# Refining a minibinder against a Dyadobacter response regulator

The target is a response regulator transcription factor from Dyadobacter sp. CY312, and the sequence shown may cover only part of the protein. The starting binder was a helical minibinder of 67 residues. All structures and binding effects here are model predictions, and experiments might show otherwise.

Target sequence: MPTIAIIDQYPIVRAGLDLFIKNNFKNASVLESDNLDNLLRSGHSKTPDLIVVGTTPGSTKNQCDVIARILRANRDTRVIVYDDCPDFAKLSLYFKSGVTGYITKSSGMDELLNCISDVQIGKKYISNEILDVMLSHWFPARDKGSVKSAHKLTPRENEIVNLLMDGDSVTTISKKLDRRTSTVSTIKKNIFKKLGITSLTELRDSMADSSNNHIVSF

Starting binder: MSERKRRIRELVGEDSDAYYRRPFEELAEIMGLSEEELREMGRRFRESPEFSPEAFARAYREVMRQR

Structure prediction before any mutation:
Amino acid sequence: MPTIAIIDQYPIVRAGLDLFIKNNFKNASVLESDNLDNLLRSGHSKTPDLIVVGTTPGSTKNQCDVIARILRANRDTRVIVYDDCPDFAKLSLYFKSGVTGYITKSSGMDELLNCISDVQIGKKYISNEILDVMLSHWFPARDKGSVKSAHKLTPRENEIVNLLMDGDSVTTISKKLDRRTSTVSTIKKNIFKKLGITSLTELRDSMADSSNNHIVSF
Amino acid sequence: MSERKRRIRELVGEDSDAYYRRPFEELAEIMGLSEEELREMGRRFRESPEFSPEAFARAYREVMRQR
């Protein structure tokens, strides 16, 4: 029977997580607290098997210190963090403290379920958005815009990619979208930068489908 | 090696592999990947149709899906 602690400052968030956990892990016992320090002071005789903890602004160092203390004393306990505004420095500190799961609050409930399942069998887990944070840290040239969404094409960029794949020239695209050719050319350059390619030929080759042997190697 | 790949290496130097080496090392440390998992991830990345951060991420996800 796993005991799962839910740590979040907002009662409505804890209630939602409680309902989710009980619906998906029918034999789980749930403990709730508004912060990690209060969980430790609650006087329970048994440390939770799993701690699901929400971040708050400015709390990372304190939470990491408390997590490290808990895990030194309770080697079988697992910790999952969910975060609204992840960045690489935060995720690095949490993993150094012994956290094994890191997801965003915008992750779907399926992501949380997958995270719990992996962490319970001793695997580390990150959500897709957390992986994107890591990629943005290692490959800043990939996305010069916002940390998380810059690798995705905008609706305008997707529209232009589709027109390029249809064989339309920059001039034809410019007429279709009622934009200057210089503007479309700049957007095309930015698209190629985001996709990590240098030419329309590379775009077409990469989109040729999985049945073709399009191989890129070092 | 294709002529295009050889040309790219000439333009950017022999450090093109190093561009992904640090990310491989840091990911392995953060996620605790075994040597077997790293070898498989490296194989999948090298067999990718493109060398990109997205191909790196796909290789990682496939390895994690298997265990």

The site was a largely hydrophobic, mostly helical surface formed by target F88, L91, F95, L131, M134, L135 and W138. Loop residues K123 through I126 and F139, together with N128 and R142, bordered it.

The binder met this surface mainly through helix 2, from Y19 to M31, and helix 4, using P53, F56, Y60 and R61. Each variant was built on the best design so far, called the reference, and compared with it. The starting binder was the first reference.

## 1. F24M+F51R+A57E

Binder F24 in helix 2 and F51 in a loop had no stable contact with the target, while A57 in helix 4 grazed target L131 and L135. The F24M+F51R+A57E substitutions sharply reduced predicted affinity and were discarded.

The variant could not be placed reliably on the target. A57E put a charge beside leucines, and removing the phenylalanines may have disturbed the binder's own packing, but this variant could not separate those effects.

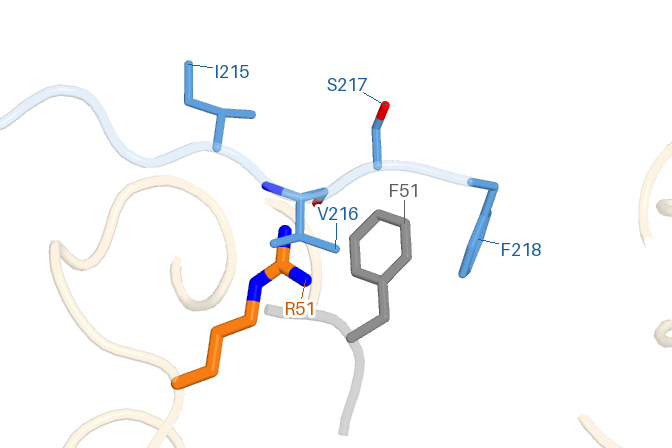
F51R near target I215, V216, S217 and F218, with the old side chain gray, the new one orange and target residues blue. Here and below, any dashes link polar atoms that lie close in one sampled model; only those that persist from model to model count as bonds in the text.

## 2. R22W

Binder R22 sat in helix 2 without engaging the target. Under R22W, modelled affinity fell steeply, and the reference stayed.

No dependable bound arrangement emerged. The contacts did not explain the loss, which showed that a position can matter without touching the target.

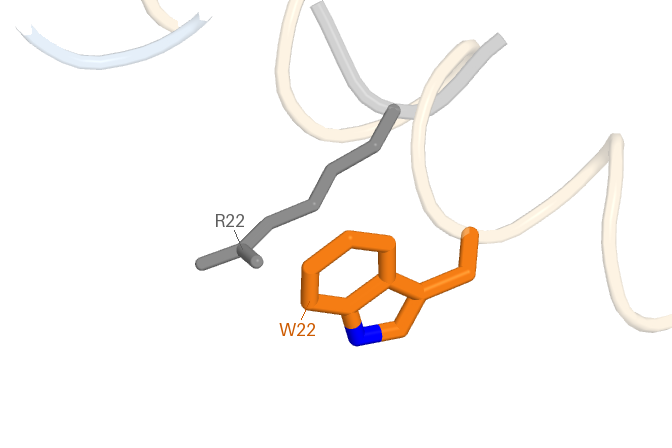
R22W, with no target residue close enough to draw.

## 3. F24P+L27F+Q66A

Binder L27 in helix 2 rested against target M134 and W138, whereas F24 and helix 4 residue Q66 made no lasting contact. Relative to the reference, F24P+L27F+Q66A greatly weakened predicted binding and was dropped.

Its position on the target was uncertain. Proline may have distorted helix 2, or phenylalanine may have crowded the space that leucine filled, though neither was tested alone.

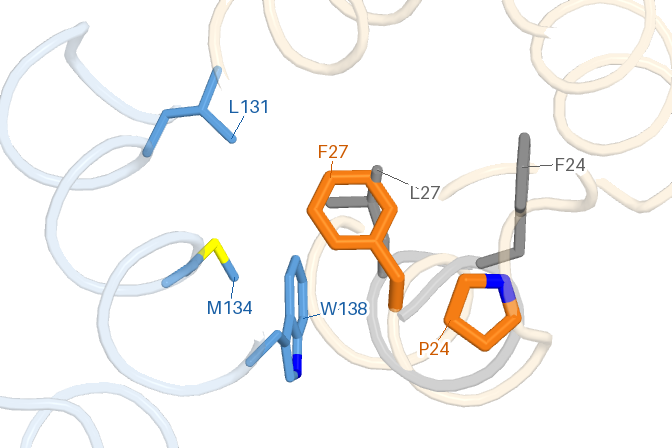
L27F and F24P with target L131, M134 and W138.

## 4. M64R

Binder M64, late in helix 4, only brushed target K124. The M64R substitution strongly reduced predicted affinity and was not kept.

The model found no convincing complex. An added positive charge near target K123 and K124 could have been unfavorable in this particular background, but so faint an original contact offered little evidence.

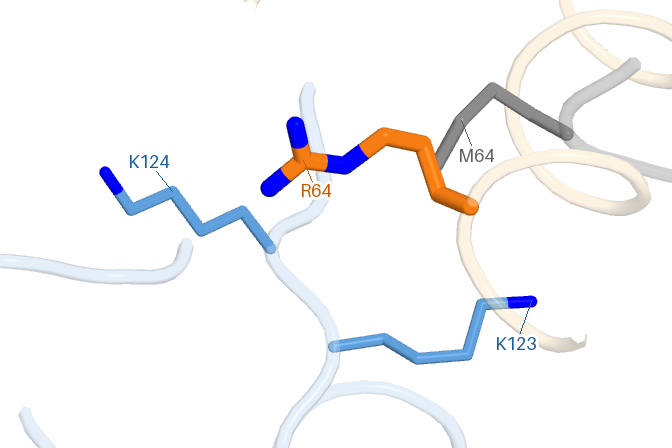
M64R beside target K123 and K124.

## 5. I30M

Binder I30 in helix 2 nestled against target F88, L91, F95 and M134, and formed a backbone hydrogen bond with K124. Under I30M, computed affinity dropped a long way, so isoleucine stayed.

The binding mode became unclear. Methionine is also hydrophobic, but it is longer, unbranched and more flexible, suggesting that this patch was sensitive to shape.

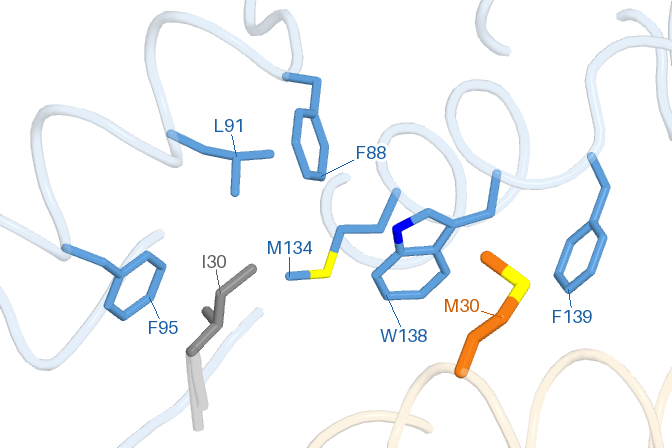
I30M among target F88, L91, F95, M134, W138 and F139.

## 6. I30A

The next mutation shortened the same binder residue, I30, where it met target F88, L91, F95 and M134. The I30A variant made predicted binding much weaker and was set aside.

Again, no reliable placement resulted. Alanine favors helices and retains the backbone's hydrogen-bonding groups, so the likely cost was the loss of nonpolar bulk against the target.

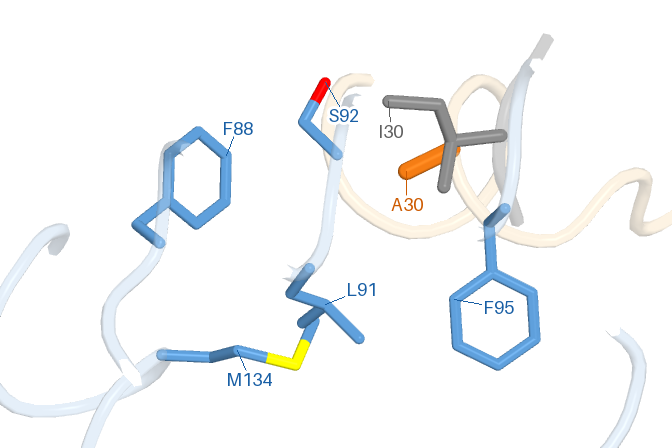
I30A with target F88, L91, S92, F95 and M134.

## 7. R4W+D17H+R46A

Binder R4 in helix 1 formed a salt bridge with target E202, loop residue D17 skimmed F218, and R46 in helix 3 had no steady partner on the target. Together, R4W+D17H+R46A were roughly neutral for predicted affinity, and the reference was unchanged.

The binder shifted, and none of the new residues held a contact. The outlying salt bridge therefore seemed dispensable, although the other changes could have offset its loss.

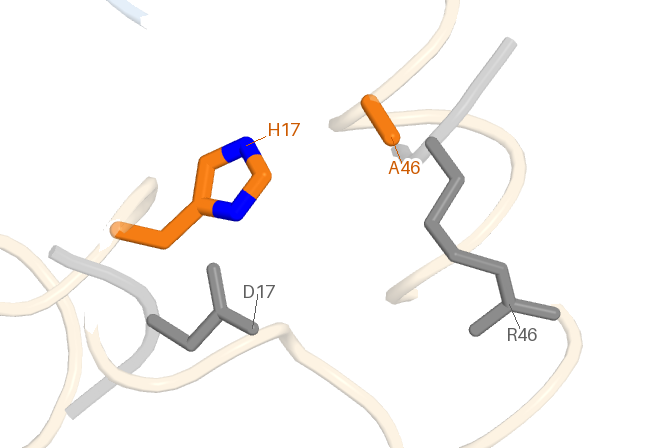
D17H and R46A, with no target residue near enough to show.

## 8. F45Y

Binder F45 lay in helix 3 and had no persistent contact with the target. Under F45Y, expected affinity declined sharply, and phenylalanine was retained.

The complex was no longer well defined. Interface contacts gave no explanation, though the added hydroxyl might have been hard to accommodate within the binder's fold.

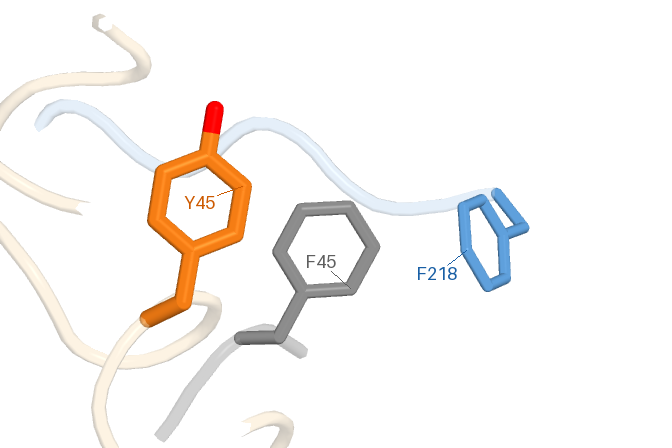
F45Y near target F218.

## 9. E26V

Binder E26 in helix 2 both lay against target W138 and hydrogen bonded to it. Compared with the reference, E26V weakened modelled binding and was not adopted.

The variant had no trustworthy bound position. Valine cannot accept a side-chain hydrogen bond and is less comfortable in a helix, and either property could have contributed.

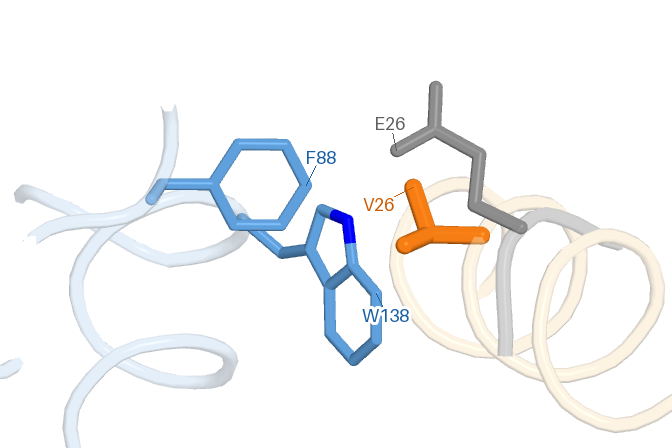
E26V with target F88 and W138.

## 10. E29Y

Binder E29 in helix 2 made only glancing contact with target K124. The E29Y substitution was about neutral for predicted affinity and was not carried forward.

The binder moved, and Y29 found no stable partner. This position apparently lay at the rim, where an aromatic ring had little to cover.

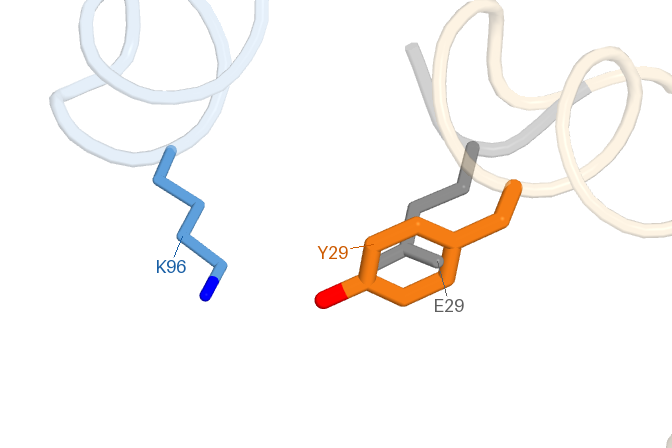
E29Y near target K96.

## 11. P53L

Binder P53, at the start of helix 4, pressed against target F139 and R142. Under P53L, computed affinity fell markedly, leaving the reference in place.

No credible docking arrangement remained. Proline probably served both as a compact contact and as a rigid start to the helix, roles that the larger leucine could not readily copy.

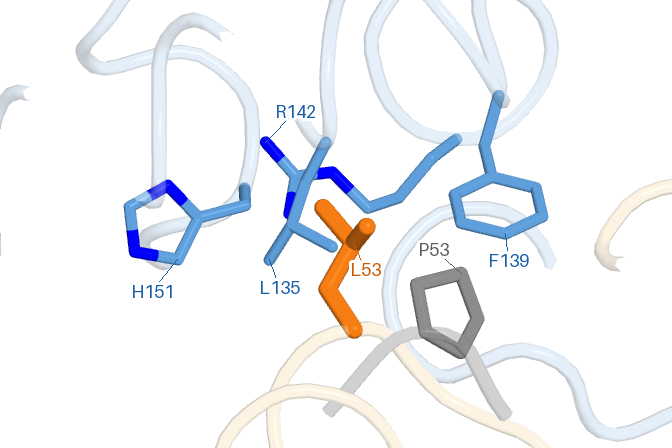
P53L with target L135, F139, R142 and H151.

## 12. F51W

Binder F51, in the loop before helix 4, had no sustained contact with the target. The F51W variant improved predicted binding and became the reference.

The binder shifted, W51 lightly touched target H151 and K152, and binder Y19 gained packing against H151. The benefit may have come from this repositioning, since the tryptophan itself made so little contact.

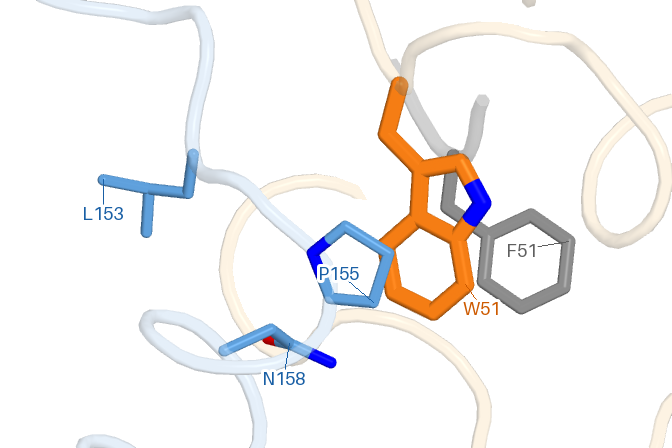
F51W near target L153, P155 and N158.

## 13. I30Y

In the new reference, binder I30 lay against target F95 and M134 and kept its backbone hydrogen bond with K124. The I30Y substitution greatly reduced predicted affinity and was discarded.

The variant could not be positioned with confidence. Tyrosine's large ring and polar tip probably fitted poorly, consistent with the shape preference suggested by methionine and alanine.

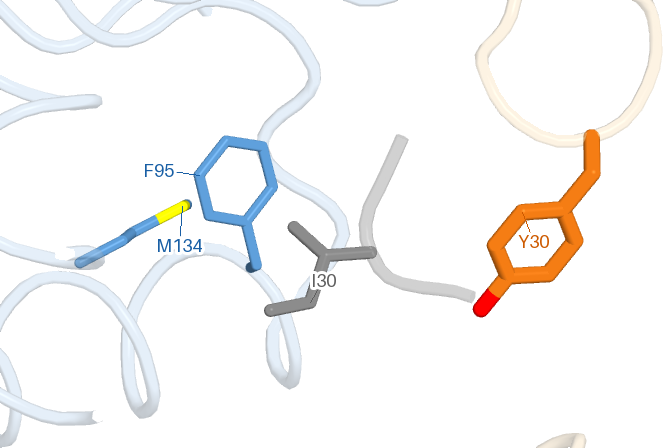
I30Y against target F95 and M134.

## 14. R21L+I30H+R61N

Binder R21 in helix 2 did not engage the target, I30 contacted target F95, M134 and K124, and R61 in helix 4 leaned on L131. Under R21L+I30H+R61N, modelled affinity moved downward, so the F51W design remained the reference.

The binder shifted, with L21 still making no stable contact. H30 kept isoleucine's partners, while N61 traded packing on target L131 for a hydrogen bond to N128. More polar side chains may have suited these nonpolar surfaces less well, but no single mutation could be blamed.

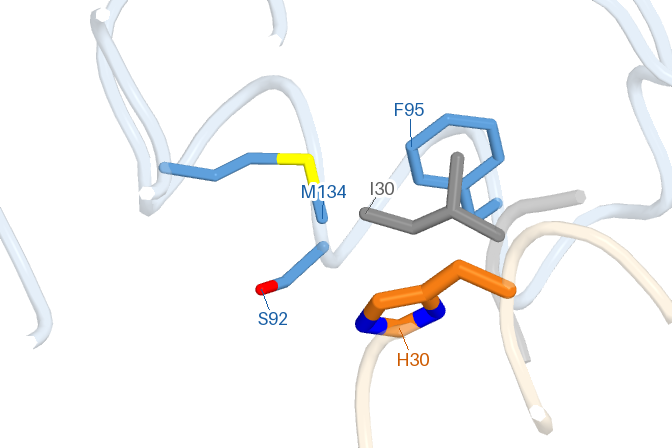
I30H with target S92, F95 and M134.

## 15. W51R

Binder loop residue W51 made only light contact with target H151 and K152. Relative to the reference, W51R improved predicted binding and was carried forward.

R51 had no steady target contact. The binder shifted again, bringing its A57 against target L135 while Y19 lost its packing on H151. Both tryptophan and arginine may thus have acted indirectly, through the loop and the seating of helix 4.

This design differed from the start only by F51R. The loss in variant 1 therefore pointed to F24M, A57E or their combination with it.

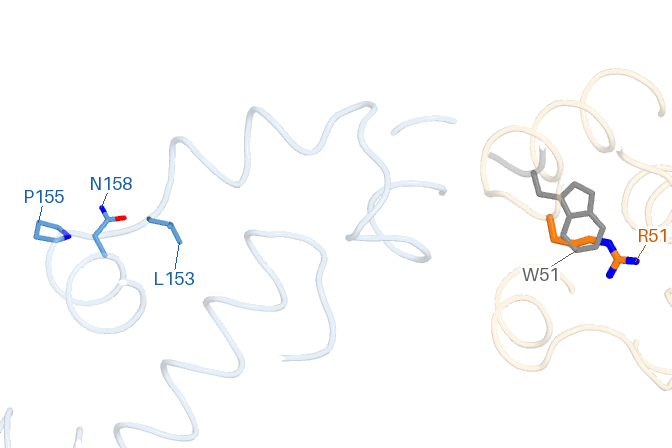
W51R near target L153, P155 and N158.

## 16. E29D+M64R+R67Y

Binder E29 grazed target K124, M64 now had no stable contact, and the terminal R67 rested against K123. The E29D+M64R+R67Y substitutions enhanced predicted affinity, and this variant became the reference.

R64 formed a hydrogen bond to the backbone of target K124, while D29 and Y67 only brushed K124 and K123, respectively. The new bond may have helped, as may removing the charge at position 67 beside a lysine.

M64R alone had been strongly unfavorable in the starting design. Its effect seemed to depend on the accompanying mutations or on R51, and the gain belonged to the set as a whole.

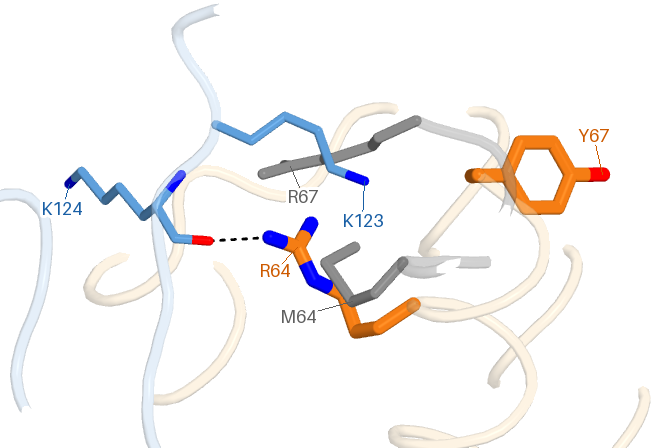
R67Y and M64R beside target K123 and K124.

## 17. Y19S

Binder Y19 in helix 2 lay against target F139. Under Y19S, computed affinity hardly moved, and the reference kept its tyrosine.

S19 made only faint contact with F139. As the binder shifted, its E54 gained a salt bridge with target R142, and its R61 lost packing on L131. These changes may have roughly cancelled.

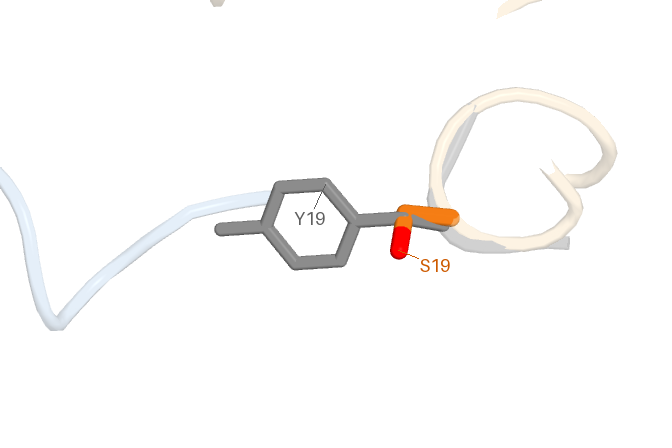
Y19S, with no target residue close enough to appear.

## The best design

The best design was variant 16, carrying E29D+F51R+M64R+R67Y relative to the start. Its predicted binding was far better than the starting binder's, and its interface was modelled with confidence.

Final binder: MSERKRRIRELVGEDSDAYYRRPFEELADIMGLSEEELREMGRRFRESPERSPEAFARAYREVRRQY

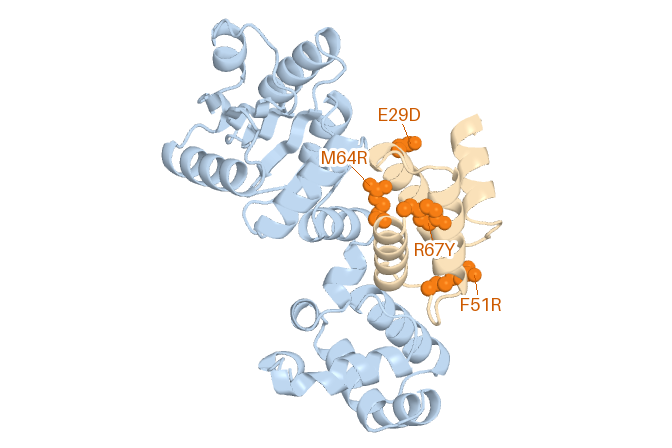
The whole final complex, with the target pale blue, the binder pale orange and side chains that differ from the start as orange spheres.

## What this target wants from a binder

The predictions favored preserving the close, mostly nonpolar fit of helices 2 and 4. Binder position 30 needed a compact, branched hydrophobe, with isoleucine meeting target F88, F95 and M134 better than methionine, alanine or tyrosine. Glutamate at 26 supplied a hydrogen bond to target W138, and proline at 53 suited F139 and R142.

Around these, binder P23, L27 and F56 enclosed target W138, Y20 met F139, and M31 covered K124 through I126. Binder A57 contacted target L135, while Y60 and R61 lay on L131. These residues were retained throughout, although none was tested alone.

The modelled gains came from the periphery: arginine at binder position 51, followed by D29, R64 and Y67 together near target K123 and K124. Position 19 tolerated a small polar residue. The predictions argued against replacing I30, E26 or P53 with the residues tried, adding R64 alone to the starting design, or assuming that positions without target contacts, such as R22 and F45, are free to change.